Mutating a helical minibinder against a DUF2141 protein

A site made mostly of loops poses a mixed chemical problem: greasy side chains need cover from water, while the backbone groups and charges beside them need water or a polar partner. The DUF2141 domain-containing protein from Gammaproteobacteria presented such a surface to a three-helix minibinder of 81 residues.

Target sequence: MLVKAKEVTIEVLNIDVVRQGNIIVMIFAKEGFPKQHQQALMSQTQLVTDKTQLFTFNIKEKEFAIKVLHDENQDGKVTKNWTGIYPKEGLGFSNKQKVGFTGPPVYKKSKMSLHQAPSNISISIIYP

Starting binder sequence: QNRVEELIRYYRPFRRELEELEEEEEEEDEEELENARLRQEIMRRFRRFLRVYRRSGDPDDPEVMREMMEVIELLRKLIGI

Structure prediction before any mutation:
Amino acid sequence: MLVKAKEVTIEVLNIDVVRQGNIIVMIFAKEGFPKQHQQALMSQTQLVTDKTQLFTFNIKEKEFAIKVLHDENQDGKVTKNWTGIYPKEGLGFSNKQKVGFTGPPVYKKSKMSLHQAPSNISISIIYP
Amino acid sequence: QNRVEELIRYYRPFRRELEELEEEEEEEDEEELENARLRQEIMRRFRRFLRVYRRSGDPDDPEVMREMMEVIELLRKLIGI
């Protein structure tokens, strides 16, 4: 369900600047979250410059989840270890969700309500 | 040798997280039910892989490699972020 758009600023914290590359912030509805980057409703990319960087979105969706990727090789994908299972790059998710040993973040736990969300949302990157 | 040993290191954290997850009672939709089934299958395959490796003792044994790849494929399906 769509509502009146709201400006939301995503504050990405704990960026490891030495790794270089890009920070990608993606806004999802339930569909495609968290694996299908092409199904994100909105996406913004910034070159890594600071340990904290800001991304501003106008969100129309009643509910949404946020995925942050530190995309070191600039291919728009999560680089994984030799098994193809677990990430080698930093990730951040809304509601402090993270990739666990038994699964990725689920939408139900990652979702935020547009009306209840603060206009500033902080997401800290976790590196493997 | 490094690959088999690396996969083995995931067993305890996976088992521990699964036990914690099973202690949480949550409303389940179809996706969560499928993932729960998949986690149980992964535990069965992981245990089989460990038995095969223990019996063989050789990380290059084709049977060990086959069982390792089965576990990896299931984990990719579950987690593949």

Every structure and outcome described here was computed, and none was measured in a laboratory.

At the start, the binder's first helix ran past target Trp82, Tyr86, Phe101 and Thr102. Its third helix lay against target Ile85, and its tail reached toward target Pro34 and Lys67. Each trial mutated the best design so far, called the reference, and was compared with it. Mutation names always denote binder positions.

1. With p.Leu7Gln, the binder was predicted to hold the target about as tightly as the reference did. Leu7, in the binder's first helix, had no steady partner, whereas glutamine hydrogen-bonded to target Tyr86. Meanwhile, binder Tyr10 lost its hydrogen bond to target Asn81, and binder Ile79 left target Tyr86. Gain and losses may have cancelled, and the mutation was not kept.

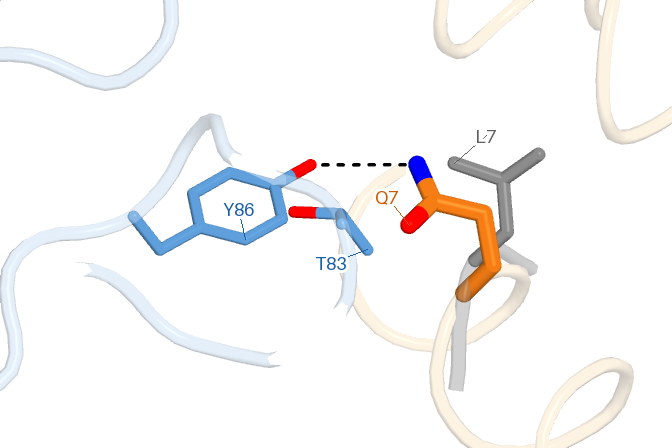
The site of p.Leu7Gln, with the old side chain in gray, the new one in orange, and target Thr83 and Tyr86 in blue. Dashes in these pictures mark polar contacts in a single prediction; the description keeps to bonds found in a majority of the models.

2. According to the prediction, the variant with p.Arg76Phe and p.Lys77Asp bound worse than the reference. In the binder's third helix, Arg76 had hydrogen-bonded to the backbone of target Thr83 and rested against target Gly84 and Ile85. Phenylalanine, whose side chain has no donor, kept only the Gly84 contact. Binder position 77 also lost its backbone hydrogen bond to target Lys35. Either loss could have mattered, and the pair was discarded.

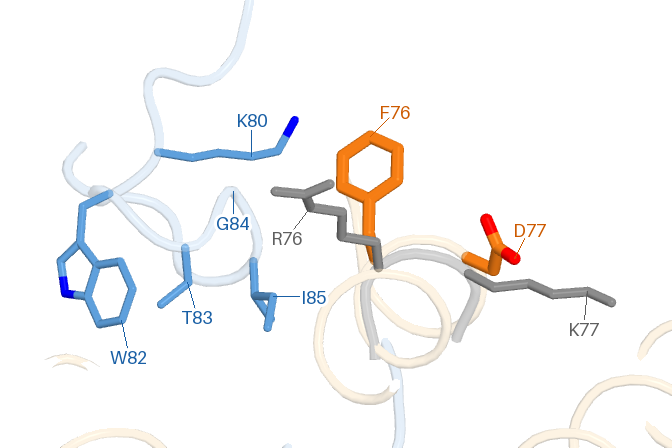
The p.Arg76Phe and p.Lys77Asp mutations beside target Trp82, Thr83, Gly84 and Ile85.

3. Predicted affinity after p.Glu31Thr stayed near that of the reference. Neither glutamate nor threonine made lasting contact with the target from this spot in the second helix, which probably explained why removing the charge mattered little. The reference stood.

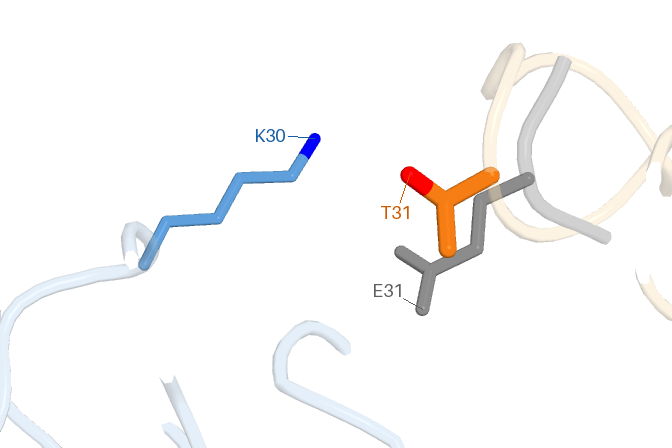
The p.Glu31Thr mutation, shown with target Lys30.

4. The effect of p.Lys77Glu on binding was computed to be neutral, and it was not adopted. The backbone hydrogen bond from binder position 77 to target Lys35 gave way to a glancing contact. That this loss and a charge reversal were tolerated pointed toward p.Arg76Phe as the trouble in trial 2, although glutamate was an imperfect stand-in for aspartate.

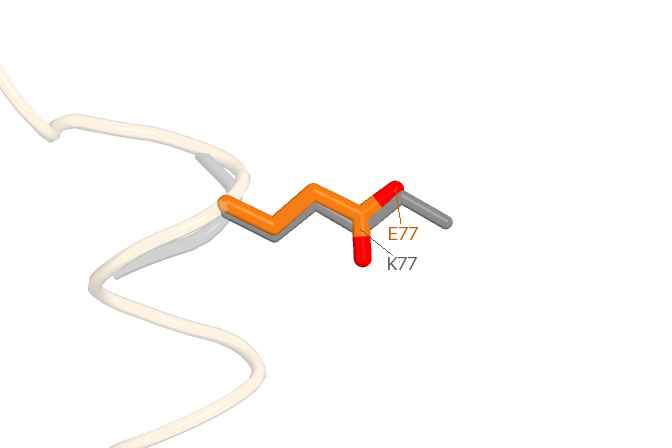
The p.Lys77Glu mutation, with no target residue near enough to draw.

5. The variant with p.Phe14Tyr and p.Glu32Val was dropped for weaker predicted binding. In the first helix, tyrosine lay against target Phe101 and Thr102 as phenylalanine had, and second-helix position 32 only grazed target Val106 before and after. Binder Glu27 gained a salt bridge to target Lys108, while binder Ile81 lost touch with target Val99. These shifts did not clearly explain the decline or single out either mutation.

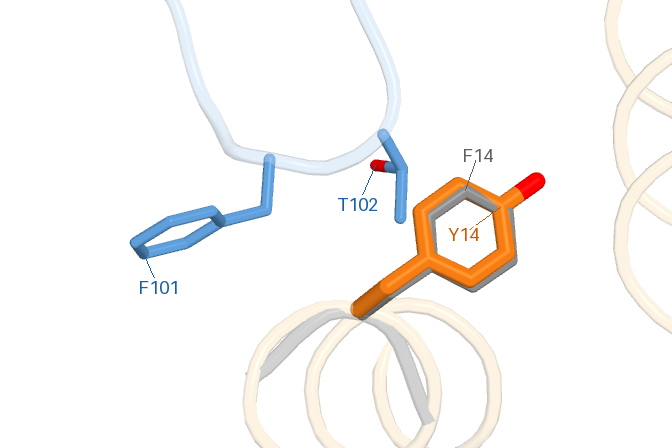
The p.Phe14Tyr mutation beside target Phe101 and Thr102.

6. With p.Ile81Glu, the binder was predicted to hold the target more loosely, so isoleucine stayed. This terminal residue had nestled among target Pro34, Lys67, Pro87, Leu91, Phe93 and Val99, its backbone hydrogen-bonded to Lys67. Glutamate instead lay against target Lys35, Val78 and Lys80 and formed a salt bridge with Lys67. The new ion pair apparently could not repay the loss of a largely hydrophobic seat.

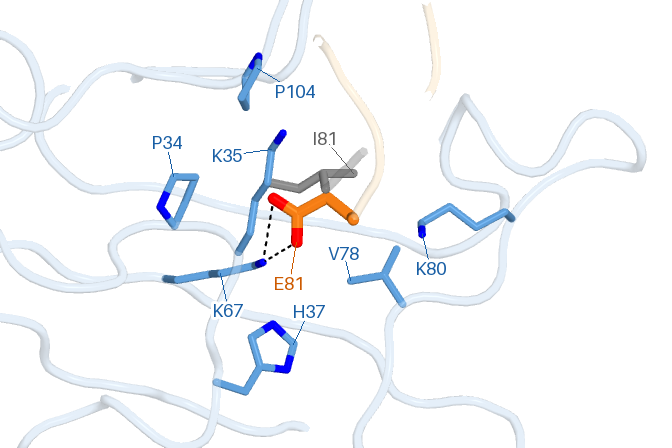
The p.Ile81Glu mutation among target Pro34, Lys35, Lys67, Val78 and Lys80.

7. According to the prediction, the p.Arg3Ile variant bound worse than the reference, and it was set aside. Both side chains touched target Trp82 from the start of the first helix. However, binder Glu6 lost its hydrogen bond to that tryptophan, and binder Ile72 parted from target Trp82 and Thr83. Long, flexible arginine may have suited the indole ring better than branched isoleucine, but the contacts did not establish a cause.

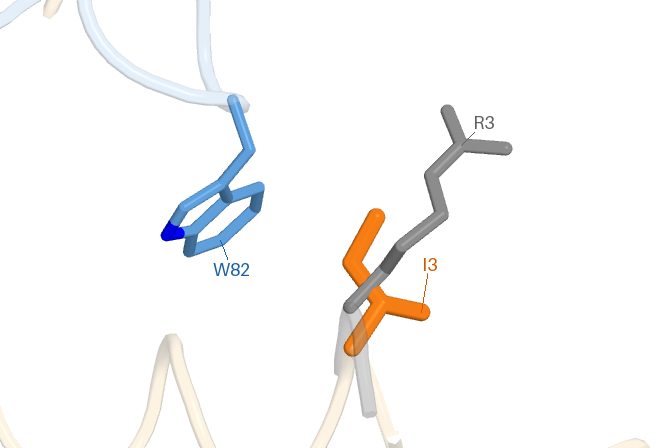
The p.Arg3Ile mutation beside target Trp82.

8. Predicted affinity after p.Glu17Lys and p.Ile81Val fell far below that of the reference. In the binder's first helix, Glu17 had lain along target Gly100, Phe101 and Thr102, hydrogen-bonding to the backbone of the latter two and to the threonine side chain. Lysine, unable to accept such bonds, merely brushed Thr102. The smaller binder Val81 kept its backbone bond to target Lys67 but no longer reached target Pro34, Leu91 or Phe93. Both mutations plausibly contributed, and neither was kept.

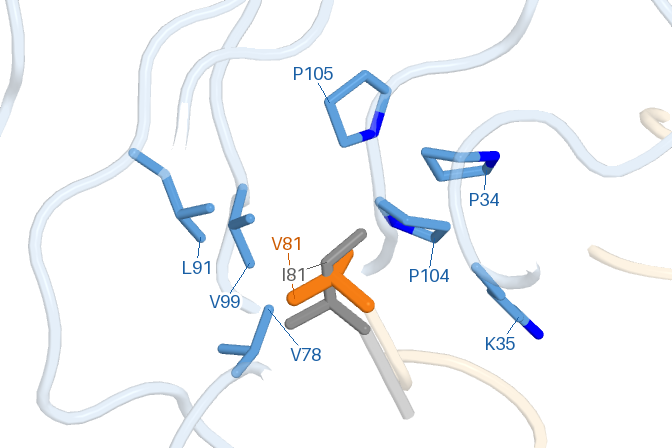
The p.Ile81Val mutation among target Pro34, Leu91, Val99 and Pro104.

9. The variant with p.Arg3Val and p.Leu78Lys was dropped, with far weaker binding predicted. Binder Arg3 had leaned on target Trp82, and binder Leu78, in the third helix, on target Thr102. The variant could not be placed reliably on the target, so its contacts were unknown. Shortening one side chain and charging the other may have disturbed both patches.

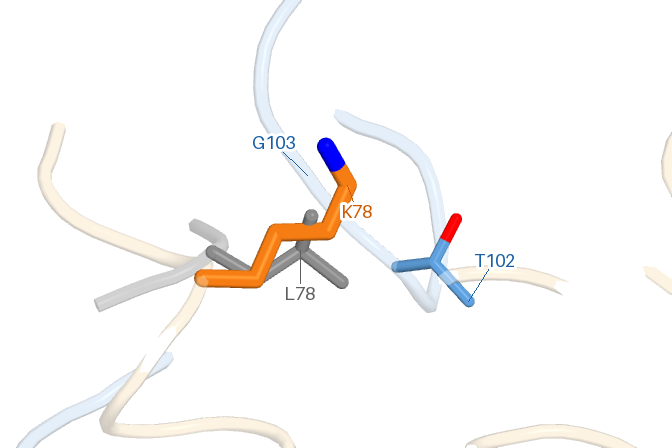
The p.Leu78Lys mutation beside target Thr102 and Gly103.

10. With p.Glu17Tyr, the binder was predicted to hold the target far more loosely, and glutamate was retained. No dependable arrangement of the complex emerged. This single mutation isolated binder position 17: a bulky phenol presumably could not reproduce the hydrogen bonds that a compact carboxylate made to target Phe101 and Thr102. The same reasoning fitted lysine in trial 8.

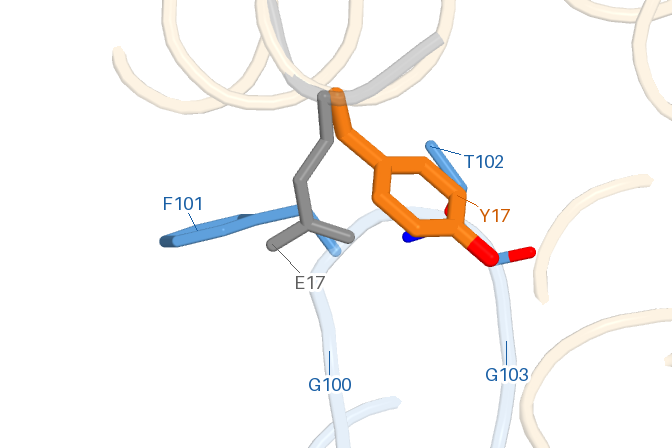
The p.Glu17Tyr variant overlaid on the reference pose, with target Gly100, Phe101, Thr102 and Gly103.

11. According to the prediction, the variant with p.Leu78Arg and p.Ile81Lys bound far worse than the reference, and it was rejected. Binder Leu78 had met target Thr102, and binder Ile81 the patch around target Phe93 and Val99, but the variant's placement was uncertain. Positive charges are costly to bury, especially near the target's lysines, which offered a possible reason without separating the mutations.

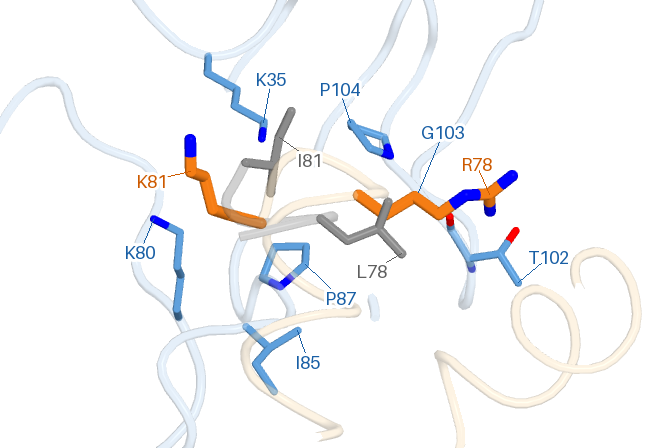
The p.Leu78Arg and p.Ile81Lys variant overlaid on the reference pose, with target Lys35, Lys80, Pro87 and Thr102.

12. The effect of p.Asp29Gln on binding was computed to be strongly unfavorable, so aspartate stayed. Binder Asp29, in the loop after the first helix, had formed a salt bridge with target Lys30. Neutral glutamine could not form that ion pair, and the variant had no trustworthy pose. The known contacts did not account for so large a decline.

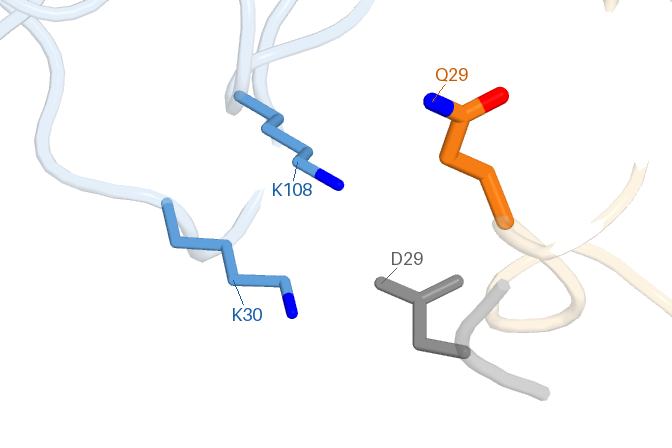
The p.Asp29Gln variant overlaid on the reference pose, with target Lys30 and Lys108.

13. Predicted affinity after p.Pro13Leu and p.Gly80Asp improved, and this variant became the reference. Binder Leu13 touched target Phe101 as proline had, and may have favored a more regular first helix. In the binder's tail, Gly80 had scarcely reached target Lys35, whereas aspartate lay against it and formed a salt bridge. Neither mutation was tested alone, so credit could not be assigned. Binder Ile81 gained contact with target Pro104, while the bridge from binder Asp29 to target Lys30 disappeared, suggesting that it was not itself essential.

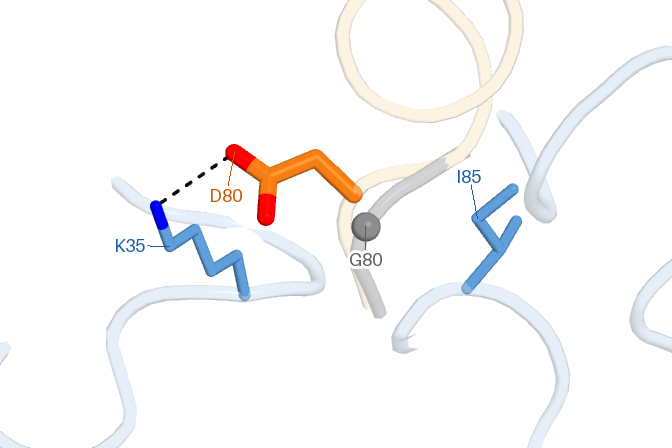
The p.Gly80Asp mutation, shown with target Lys35 and Ile85.

14. The effect of p.Glu6Val on binding was computed to be favorable, and it joined the reference. Valine gave up glutamate's hydrogen bond to target Trp82 but still rested against that residue from the first helix. Binder Tyr10 gained contact with target Ile85, and binder Ile79 with target Thr102, although binder Ile72 left the tryptophan. A nonpolar neighbor for the indole may have been worth more than a hydrogen bond that water could also supply.

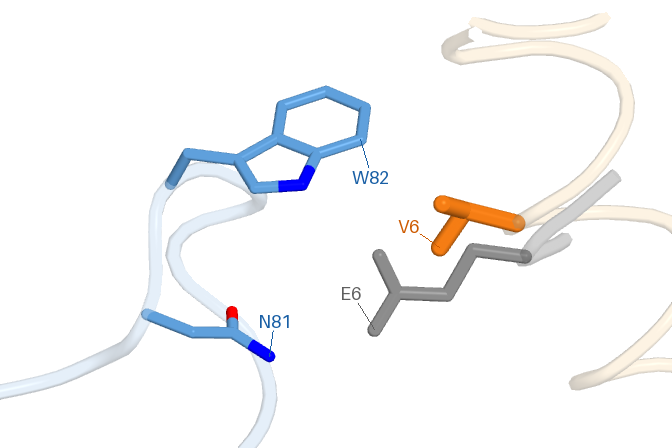
The p.Glu6Val mutation beside target Asn81 and Trp82.

15. The p.Phe14His variant was dropped for far weaker predicted binding. Binder Phe14 had pressed against target Phe101 and Thr102, and with histidine the complex could not be modelled with confidence. The smaller, more polar ring probably covered this patch poorly. Tyrosine in trial 5 fitted the same preference for a nonpolar ring, though it came with another mutation.

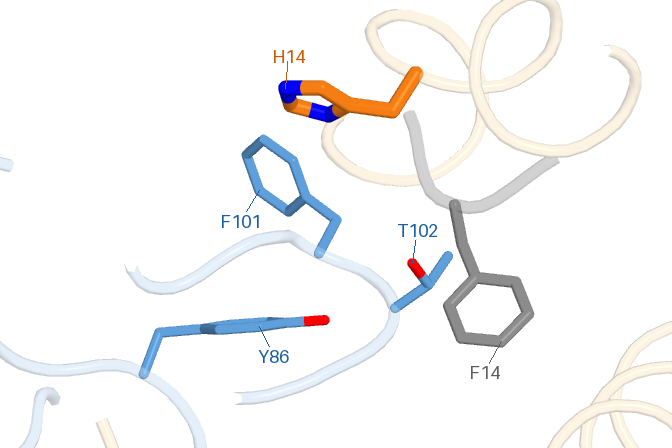
The p.Phe14His variant overlaid on the reference pose, with target Tyr86, Phe101 and Thr102.

16. With p.Leu13Val and p.Arg76Tyr, the binder was predicted to hold the target far more loosely, and the reference stood. Binder Val13 still met target Phe101, but binder Tyr76 lacked arginine's bond to the backbone of target Thr83 and only skimmed target Gly84 and Ile85. Binder Glu17 also lost its packing and side-chain hydrogen bond with target Thr102. The grip on both target loops seemed to suffer, though each mutation's share was unresolved.

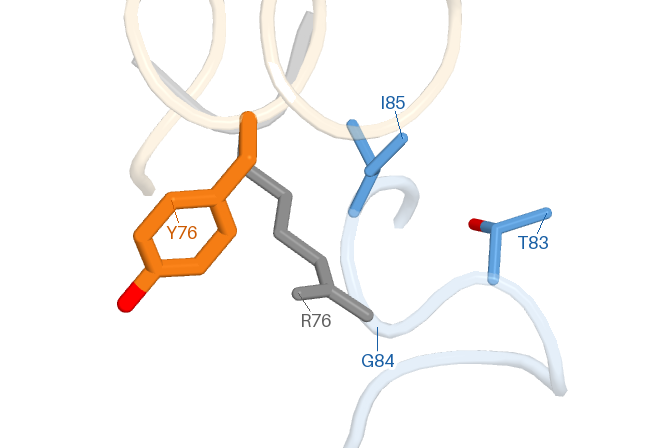
The p.Arg76Tyr mutation beside target Thr83, Gly84 and Ile85.

The best design came from trial 14 and carried p.Glu6Val, p.Pro13Leu and p.Gly80Asp. It was predicted to bind far better than the starting design, with a confidently modelled interface.

Final binder sequence: QNRVEVLIRYYRLFRRELEELEEEEEEEDEEELENARLRQEIMRRFRRFLRVYRRSGDPDDPEVMREMMEVIELLRKLIDI

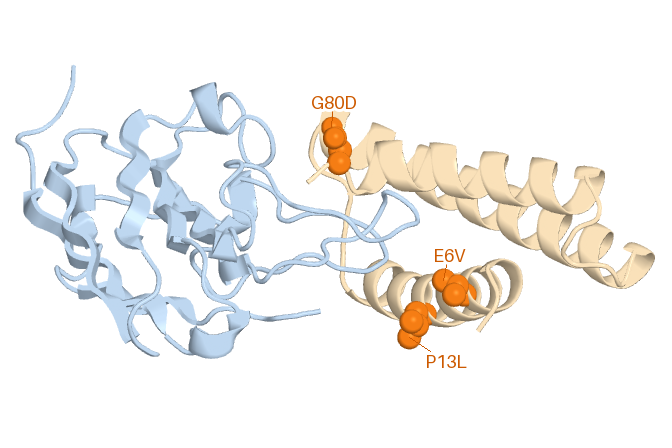
The whole final complex, with the target in pale blue, the binder in pale orange and the side chains that differ from the start as orange spheres.

Overall, the predictions favored nonpolar cover for the target's loops, joined to well-placed polar groups. Around target Phe101 and Thr102, they favored a hydrogen-bonding carboxylate at binder position 17 and a nonpolar aromatic ring at 14, supported by leucines at 13 and 78, which were tested only in paired mutations. At target Trp82, they preferred binder Arg3 to isoleucine and binder Val6 to glutamate. Binder Tyr10, Ile72, Leu75 and Ile79 surrounded target Ile85 but were never varied, while binder Arg76 supplied a donor to the nearby target backbone. In the binder's tail, the favored arrangement was Asp80 facing target Lys35, with hydrophobic Ile81 against target Pro34, Phe93 and Val99.

The predictions disfavored replacing binder Glu17, making the ring at 14 more polar, charging position 81 and, for unclear reasons, putting glutamine at 29. On the weaker evidence of paired mutations, they also argued against aromatic rings at binder position 76 and positive charges at 78.